Designing an antibody Fv against Mu-like prophage protein gp16

This site on Mu-like prophage protein gp16, from Enterobacterales, is a largely helical surface where many arginines lie among hydrophobic side chains and a few acids. Covering it means stripping water from charged groups, a cost that a binder must repay with contacts of its own.

Target sequence: MRRNLIRLVHTGKTRLGWDDETYRDVLARQTGKRSAGDCSDTELEKMVLYMRTQGFAPSSHGRRPRVATRASGDVGQD

Starting Fv: VH: QVHLQQSGAELLRPGTSVKMSCKASGYLFDWDLLGWTKQRPGHGLEWIGDIILITDKINYNEKFKGKATLTADKSSSTAYMQFSSLTSEDSAIYYCARISLLLSDDDDGDYWGQGTSVTVSS VL: DIILTQDELSNPVTSGESVSISCRSSKSLKDIDGDYYLNWFLQRPGQSPQLLIYLASNRASGVSDRFSGSGSGTDFTLEISRVKAEDVGVYYCQQDDDLPLTFGGGTKLEIK

Predicted starting complex, target first:
């Protein structure tokens, strides 16, 4: 789980086109931490969920999806 | 079981275009990062680009920008890649591959289709 | 673009021996969090690539513990212990530290 969460955070960073400064600022705001290595699993999940709102969500009119319709094996996503 | 089924081999003339498909089964298609990779003998593997299926956000390798077009049809769980203005350098095997964006531990692997062989000849 | 260089193996490998495969990167693959985004794939003859190792040292689900990855900075190694016939194929390193994603040229493993 943890290693996969780290991969997802990194994938979010690269596919959103964030530079290191932006990434670090967002990570601090979402988790209170300066490095993903210092985050709990719950804090990493928060980061992934935030990244979903920034480009892992439907692009129509900038609105965020409120609920994932179905996610096999996921719990408590909203 | 995750399965990616790619469309069949193509024999095409230079200057035409091709649209190949990658159909997914056994998982939630919408929650994927789906990438495309080119393999030519003697040239190794080249990443073409990928698409975040839930948002349709696409990242292209600059080398393939304007050449490749990535799309998806979520209702049929099928991703597409179209190549335009074909040349002999486009003769290759093209793979689709997926990484799940779900938060589940079960989704740490890459899954690859079987490849689509494209041959461009005069 | 990040260039990955893989060396050829000098000799075919005897079944049951161990082998090391190297990958060198044109720049450090250490991200801001200190993780190394270097993956290893195996492509068996006539098959599509299969992920073996991610984050330099983590085995993907279902991959034998005979495979291990190591390295840091620009130098990475895949170790294969007790090589079997099923390990024959081409091994590719691949970086996903930055876009565009890039692959090494591949290292062919043959068994004598």
């Amino acid at each position: 789980m943890r290693r996969n969460l780290i991969r997802l955070v990194h994938t979010g960073k690269t596919r959103l086109g964030w530079d290191d400064e932006t990434y670090r600022d967002v990570l601090a705001r979402q988790t209170g931490k300066r490095s993903a290595g210092d985050c709990s699993d719950t804090e990493l999940e928060k980061m992934v969920l935030y990244m979903r709102t920034q480009g892992f969500a439907p692009s129509s009119h900038g609105r965020r999806p409120r609920v994932a319709t179905r996610a096999s094996g996921d719990v408590g996503q909203d | 079981q995750v399965h990616l089924q790619q469309s069949g081999a193509e024999l095409l003339r230079p200057g035409t275009s091709v649209k190949m498909s990658c159909k997914a089964s056994g998982y939630l298609f919408d929650w994927d990062l789906l990438g495309w990779t080119k393999q030519r003998p003697g040239h190794g593997l080249e990443w073409i680009g990928d698409i975040i299926l839930i948002t349709d956000k696409i990242n292209y390798n600059e080398k393939f920008k304007g050449k490749a077009t990535l799309t998806a049809d979520k209702s049929s769980s099928t991703a597409y890649m179209q190549f335009s203005s074909l040349t002999s350098e486009d003769s290759a095997i093209y793979y689709c591959a997926r990484i799940s964006l779900l938060l589940s531990d079960d989704d740490d692997g890459d899954y690859w289709g079987q490849g689509t062989s494209v041959t461009v000849s005069s | 673009d990040i260039i990955l260089t893989q060396d050829e193996l000098s000799n075919p490998v005897t079944s049951g021996e161990s082998v090391s495969i190297s990958c060198r990167s044109s720049k450090s693959l250490k991200d801001i969090d200190g993780d190394y985004y270097l993956n290893w794939f195996l492509q068996r003859p006539g098959q599509s690539p299969q992920l073996l190792i991610y984050l330099a040292s983590n085995r993907a689900s279902g991959v034998s513990d005979r495979f291990s990855g190591s390295g840091s900075g620009t130098d990475f190694t895949l170790e294969i212990s007790r090589v079997k016939a099923e390990d024959v194929g081409v091994y590719y390193c691949q970086q996903d530290d930055d876009l565009p994603l890039t692959f090494g040229g591949g290292t062919k493993l043959e068994i004598k």

Numbering runs sequentially along each chain, rather than by an antibody scheme. Binder residues carry VH or VL, and residues without a chain label belong to the target. Every structure and every effect on binding described here is computed, not measured. Each step mutates the baseline, the best design so far.

The VH L102R + VL L99Q variant is likely to bind less avidly than the starting design, which remains the baseline. VH Arg102, like the leucine it replaces, only grazes the target. VL Gln99 gains a hydrogen bond to the Thr14 backbone but gives up packing against Thr14 and Arg15, which may be a poor exchange.

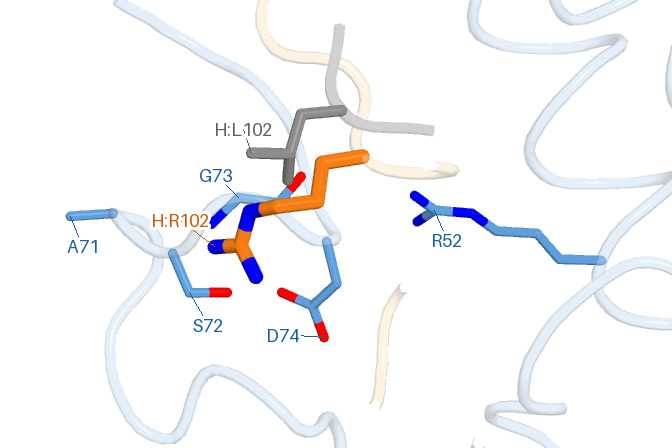
VH L102R near Arg52 and Asp74, with the old side chain gray, the new one orange and target residues blue. Throughout, dashed lines are the polar contacts of just the one model drawn; the discussion ignores those that don't recur across predictions.

Variant VH W31F + VH L103P + VL N58D is predicted to be strongly affinity-enhancing and becomes the baseline. VL Asp58 turns a hydrogen bond with Arg3 into a salt bridge, and VL Asp35 now pairs with that arginine too. VH Pro103 keeps Val48 and Leu49 and adds Glu45, while VH Phe31 retains Arg52 but loses Ala68. Charge pairing plausibly helps, although no single mutation can take the credit.

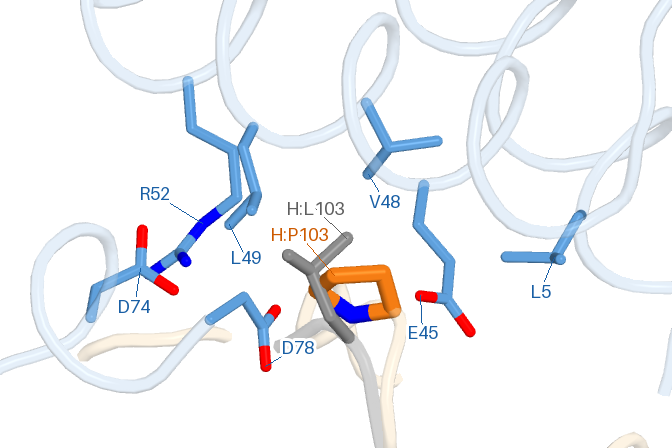
VH L103P with Glu45, Val48 and Leu49.

The binder next receives VH L101P + VH D107S, and predicted binding improves, so both are kept. VH Pro101 rests against Leu49 as well as Arg52, while VH Ser107 gives up a marginal contact with Asn4. The pose shifts, letting the VH Phe31 backbone hydrogen-bond to Arg52. Proline restricts backbone motion and may favor a useful shape of CDR-H3.

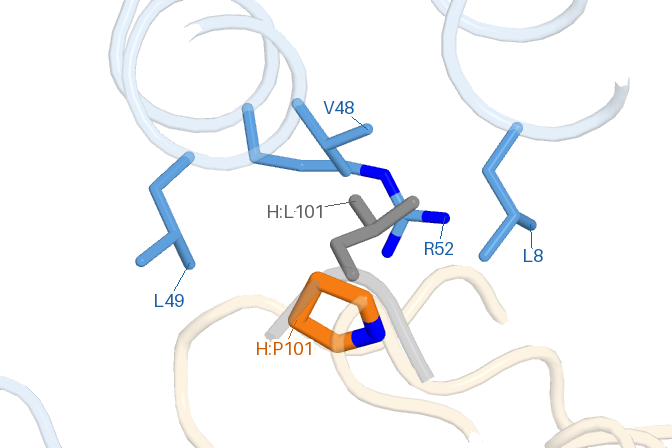
VH L101P near Leu49 and Arg52, with the old binder laid onto the new pose.

Given VL I32E + VL Y54D, the variant is expected to fall short of the baseline in binding. VL Asp54 gains a salt bridge to Arg7 but loses the tyrosine's contacts with Arg3 and Asn4. VL Glu32 loses Tyr23 and Arg24, keeping only the like-charged Asp20. The new charge pairing apparently cannot repay the lost packing.

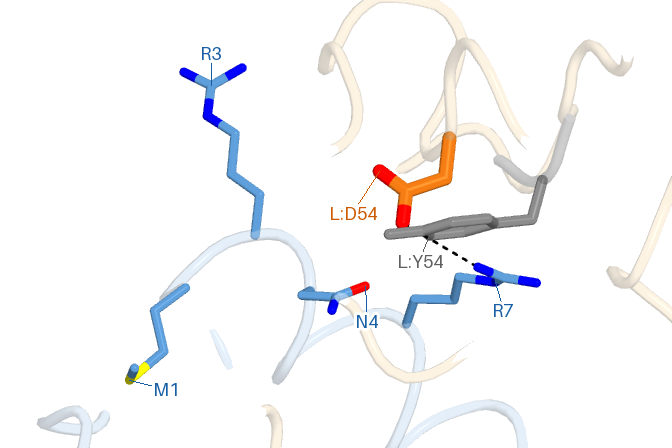
VL Y54D with Arg3, Asn4 and Arg7.

The VL D35F + VL D97L variant is predicted to bind more avidly than the baseline and replaces it. As the pose shifts, VL Phe35 trades the Arg3 salt bridge for packing against Ile6, Ala36 and Gly37, a nonpolar patch suited to an aromatic ring. VL Leu97 keeps the backbone hydrogen bond to His10. Burying the patch is a reasonable explanation, but either mutation could contribute.

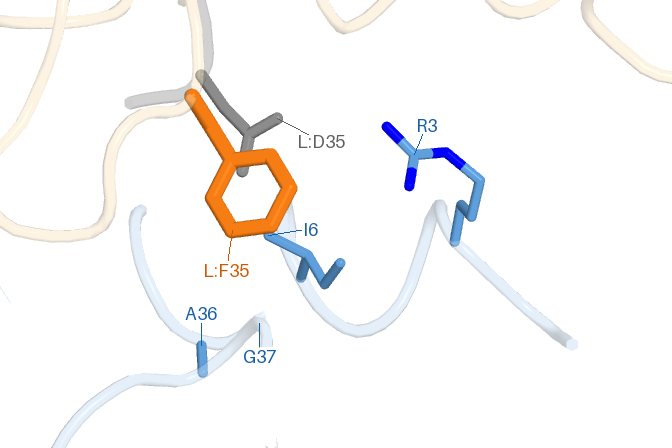
VL D35F with Arg3, Ile6, Ala36 and Gly37.

Variant VH D108H + VL D33E is modelled as affinity-lowering and is set aside. VH His108 only brushes Asn4, where the aspartate sat closely. VL Glu33 preserves the contacts with Tyr23, Arg24, Ser35 and Ala36, but the pose shifts and VH loses some packing against Arg15 and Arg52. Accommodating the longer acid may carry a cost elsewhere.

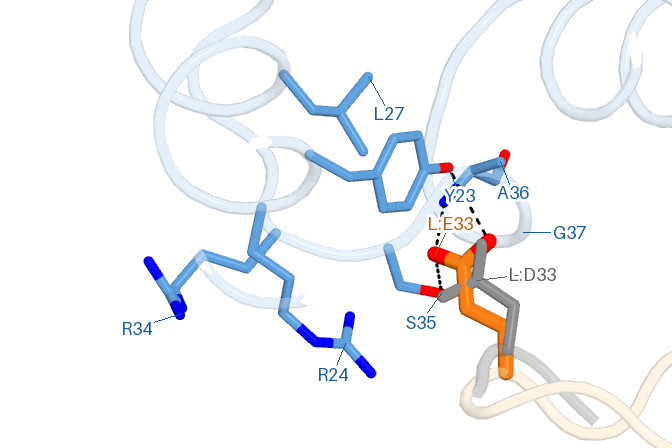
VL D33E near Tyr23, Arg24 and Ser35, with the old binder laid onto the new pose.

The next step makes VH F31W + VH I54P. Predicted binding is essentially unchanged, and the baseline stays. Either ring at VH position 31 lies against Arg52, while VH Pro54 loses the isoleucine's contacts with Arg52 and Phe56. This region seems tolerant, unless the two effects cancel.

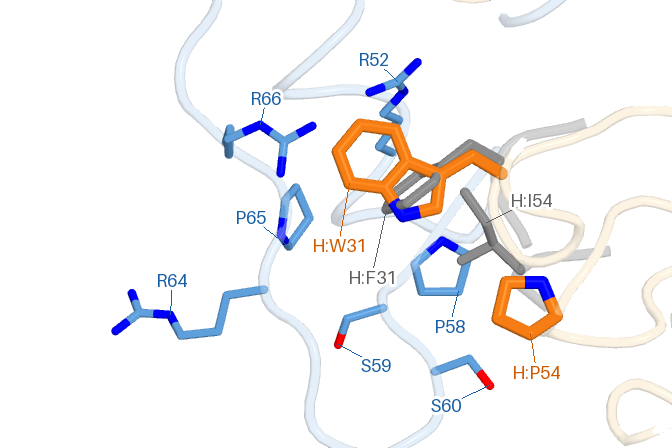
VH F31W + VH I54P near Arg52 and Pro58, with the old binder laid onto the new pose.

With VH K57F + VH I99A + VL D96F, binding is expected to fall far below the baseline. VL Phe96 lies against Arg7 and His10 but cannot form the aspartate's salt bridge to Arg7, and VH Ala99 loses a backbone hydrogen bond to the same arginine. VH Phe57 contacts Arg15 instead of Leu16. Covering Arg7 while removing its polar partners is probably costly.

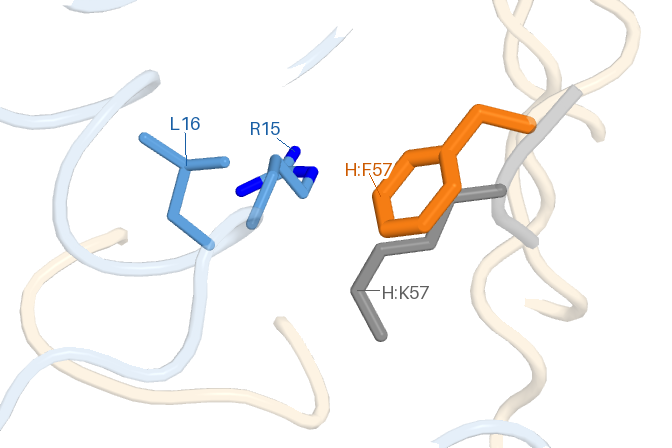
VH K57F with Arg15 and Leu16.

The VL I32E + VL D33E + VL L101Y variant is predicted to bind far less avidly than the baseline. It yields no reliable pose, so new contacts cannot explain the result. In the baseline, VL Ile32 and VL Asp33 both engage Tyr23 and Arg24, whereas VL Leu101 scarcely reaches Arg15.

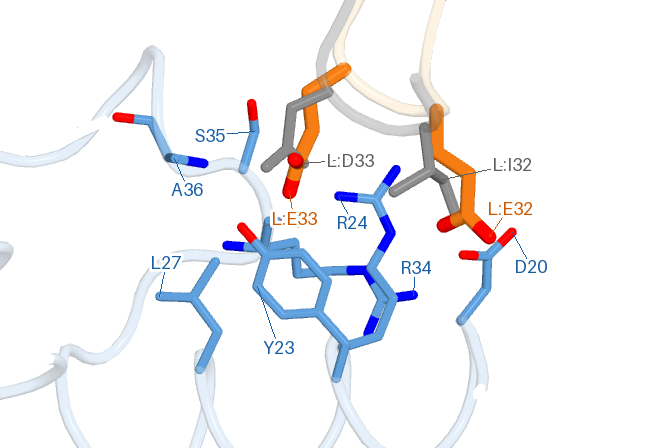
VL I32E + VL D33E near Asp20, Tyr23 and Arg24, with the variant laid onto the earlier pose.

Variant VH I99T + VL D33A is computed to be strongly affinity-lowering. VH Thr99 keeps the backbone hydrogen bond to Arg7. VL Ala33, however, loses the Arg24 salt bridge and the hydrogen bonds to Tyr23, Ser35 and the Ala36 backbone. A methyl group cannot sustain that network, making it the likelier cause.

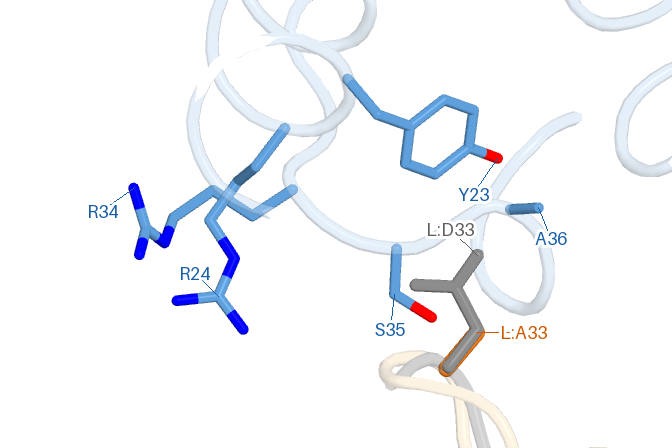
VL D33A with Tyr23, Arg24, Ser35 and Ala36.

The baseline then takes VH D50Q + VH S100Y + VH L102F, and predicted binding declines sharply. No pose can be trusted, so any explanation is tentative. VH Gln50 lacks the charge that pairs with Arg15, and two bulky rings replace residues that only skim Leu8, possibly crowding the loop.

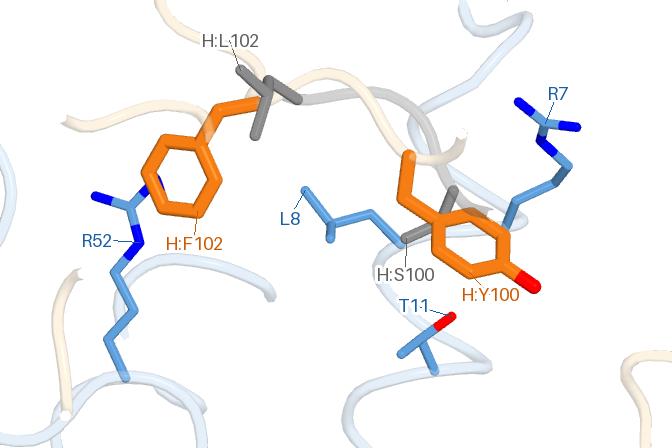
VH S100Y + VH L102F with Arg7, Leu8, Thr11 and Arg52.

Given VH D110G + VL D31E + VL D33Y, expected binding trails the baseline by a wide margin. Again the pose is uncertain. The mutations remove the acids that pair with Arg7 (VH Asp110) and Arg24 (VL Asp33), which may matter more than lengthening VL Asp31, a residue in only faint contact with His10.

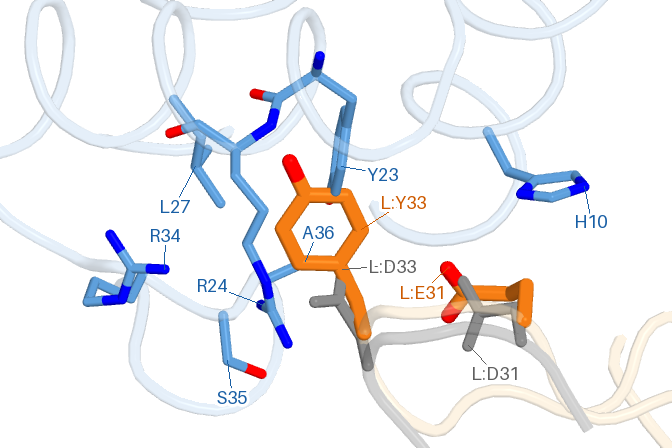
VL D31E + VL D33Y near His10, Tyr23 and Arg24, with the variant laid onto the earlier pose.

The VH D110Y + VL I32D variant is likely to bind much less avidly than the baseline. VH Tyr110 loses the salt bridge to Arg7. In a shifted pose, VL Asp32 pairs with Arg24 but sacrifices the isoleucine's packing and sits close to Asp20. An acid here may meet repulsion as well as attraction.

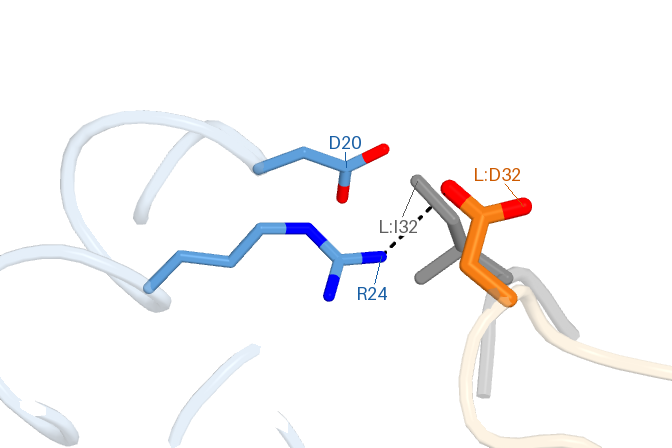
VL I32D near Asp20 and Arg24, with the old binder laid onto the new pose.

Variant VL Y37Q + VL L97D is predicted to lower affinity. Both positions keep their His10 contacts, so the local picture explains little. The pose shifts, however, and VL Asp96 loses its salt bridge to Arg7, a possible indirect cost.

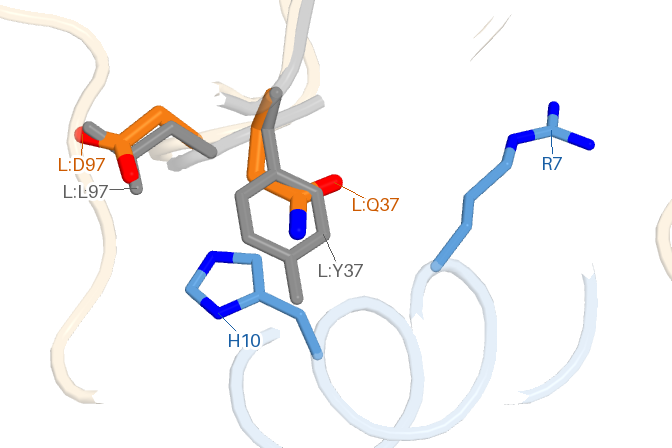
VL Y37Q + VL L97D near Arg7 and His10, with the old binder laid onto the new pose.

The binder receives VH D105N + VH D108I + VH G109M, and the computed outcome is a large decline in binding. VH Asn105 loses the backbone hydrogen bond to Arg2, VH Ile108 hardly meets Asn4, and VH Met109 finds no steady partner as the pose shifts. Removing two acids and a flexible glycine may both weaken electrostatic attraction and reshape CDR-H3.

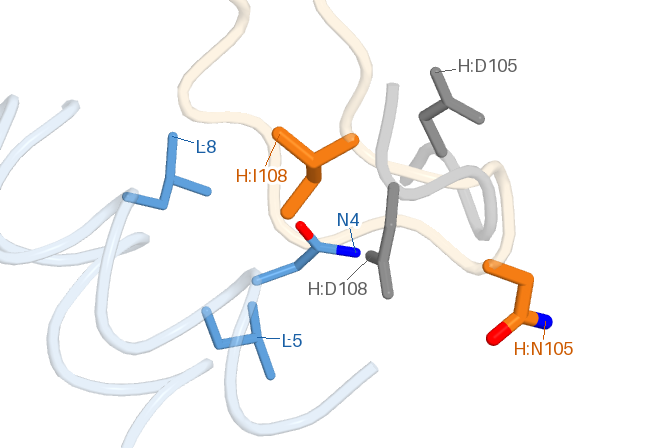
VH D105N + VH D108I near Asn4, Leu5 and Leu8, with the old binder laid onto the new pose.

The best design overall carries VH W31F + VH L101P + VH L103P + VH D107S + VL D35F + VL N58D + VL D97L. It is predicted to bind far better than the start, with a confidently modelled interface. In its pose the prolines have changed partners: VH Pro101 lies against Asn4 and Leu8, and the VH Pro103 backbone hydrogen-bonds to Arg2.

Final Fv: VH: QVHLQQSGAELLRPGTSVKMSCKASGYLFDFDLLGWTKQRPGHGLEWIGDIILITDKINYNEKFKGKATLTADKSSSTAYMQFSSLTSEDSAIYYCARISPLPSDDSDGDYWGQGTSVTVSS VL: DIILTQDELSNPVTSGESVSISCRSSKSLKDIDGFYYLNWFLQRPGQSPQLLIYLASDRASGVSDRFSGSGSGTDFTLEISRVKAEDVGVYYCQQDLDLPLTFGGGTKLEIK

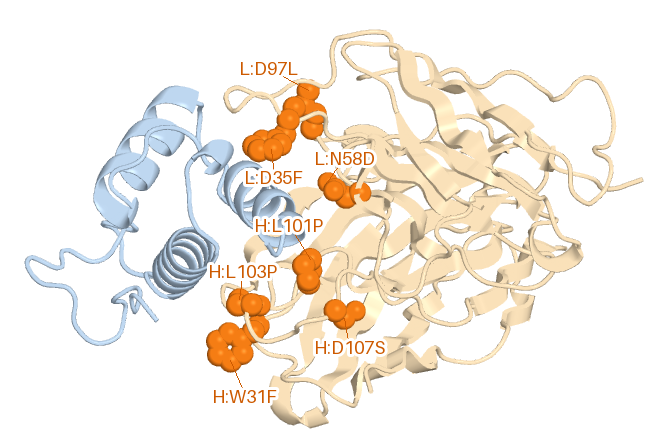
The final complex, with the target pale blue, the binder pale orange and side chains that differ from the start as orange spheres.

For this target, the predictions favor well-placed aspartates facing the arginines: VL Asp58 at Arg3, VL Asp96 and VH Asp110 at Arg7, VH Asp50 at Arg15, and VL Asp33 at Arg24, where it also bonds to Tyr23, Ser35 and Ala36. Around these they favor hydrophobic or aromatic packing, with VL Ile32 against Tyr23, VL Phe35 on the Ile6 patch and VL Tyr54 along Arg3, Asn4 and Arg7, plus prolines at VH positions 101 and 103. Either phenylalanine or tryptophan appears acceptable at VH position 31. Because the mutations come in groups, each preference is an inference. Taken together, the predictions argue against replacing VL Asp33, removing the acidic partners of Arg7 or Arg15, or trading close packing for an extra acid, especially beside Asp20.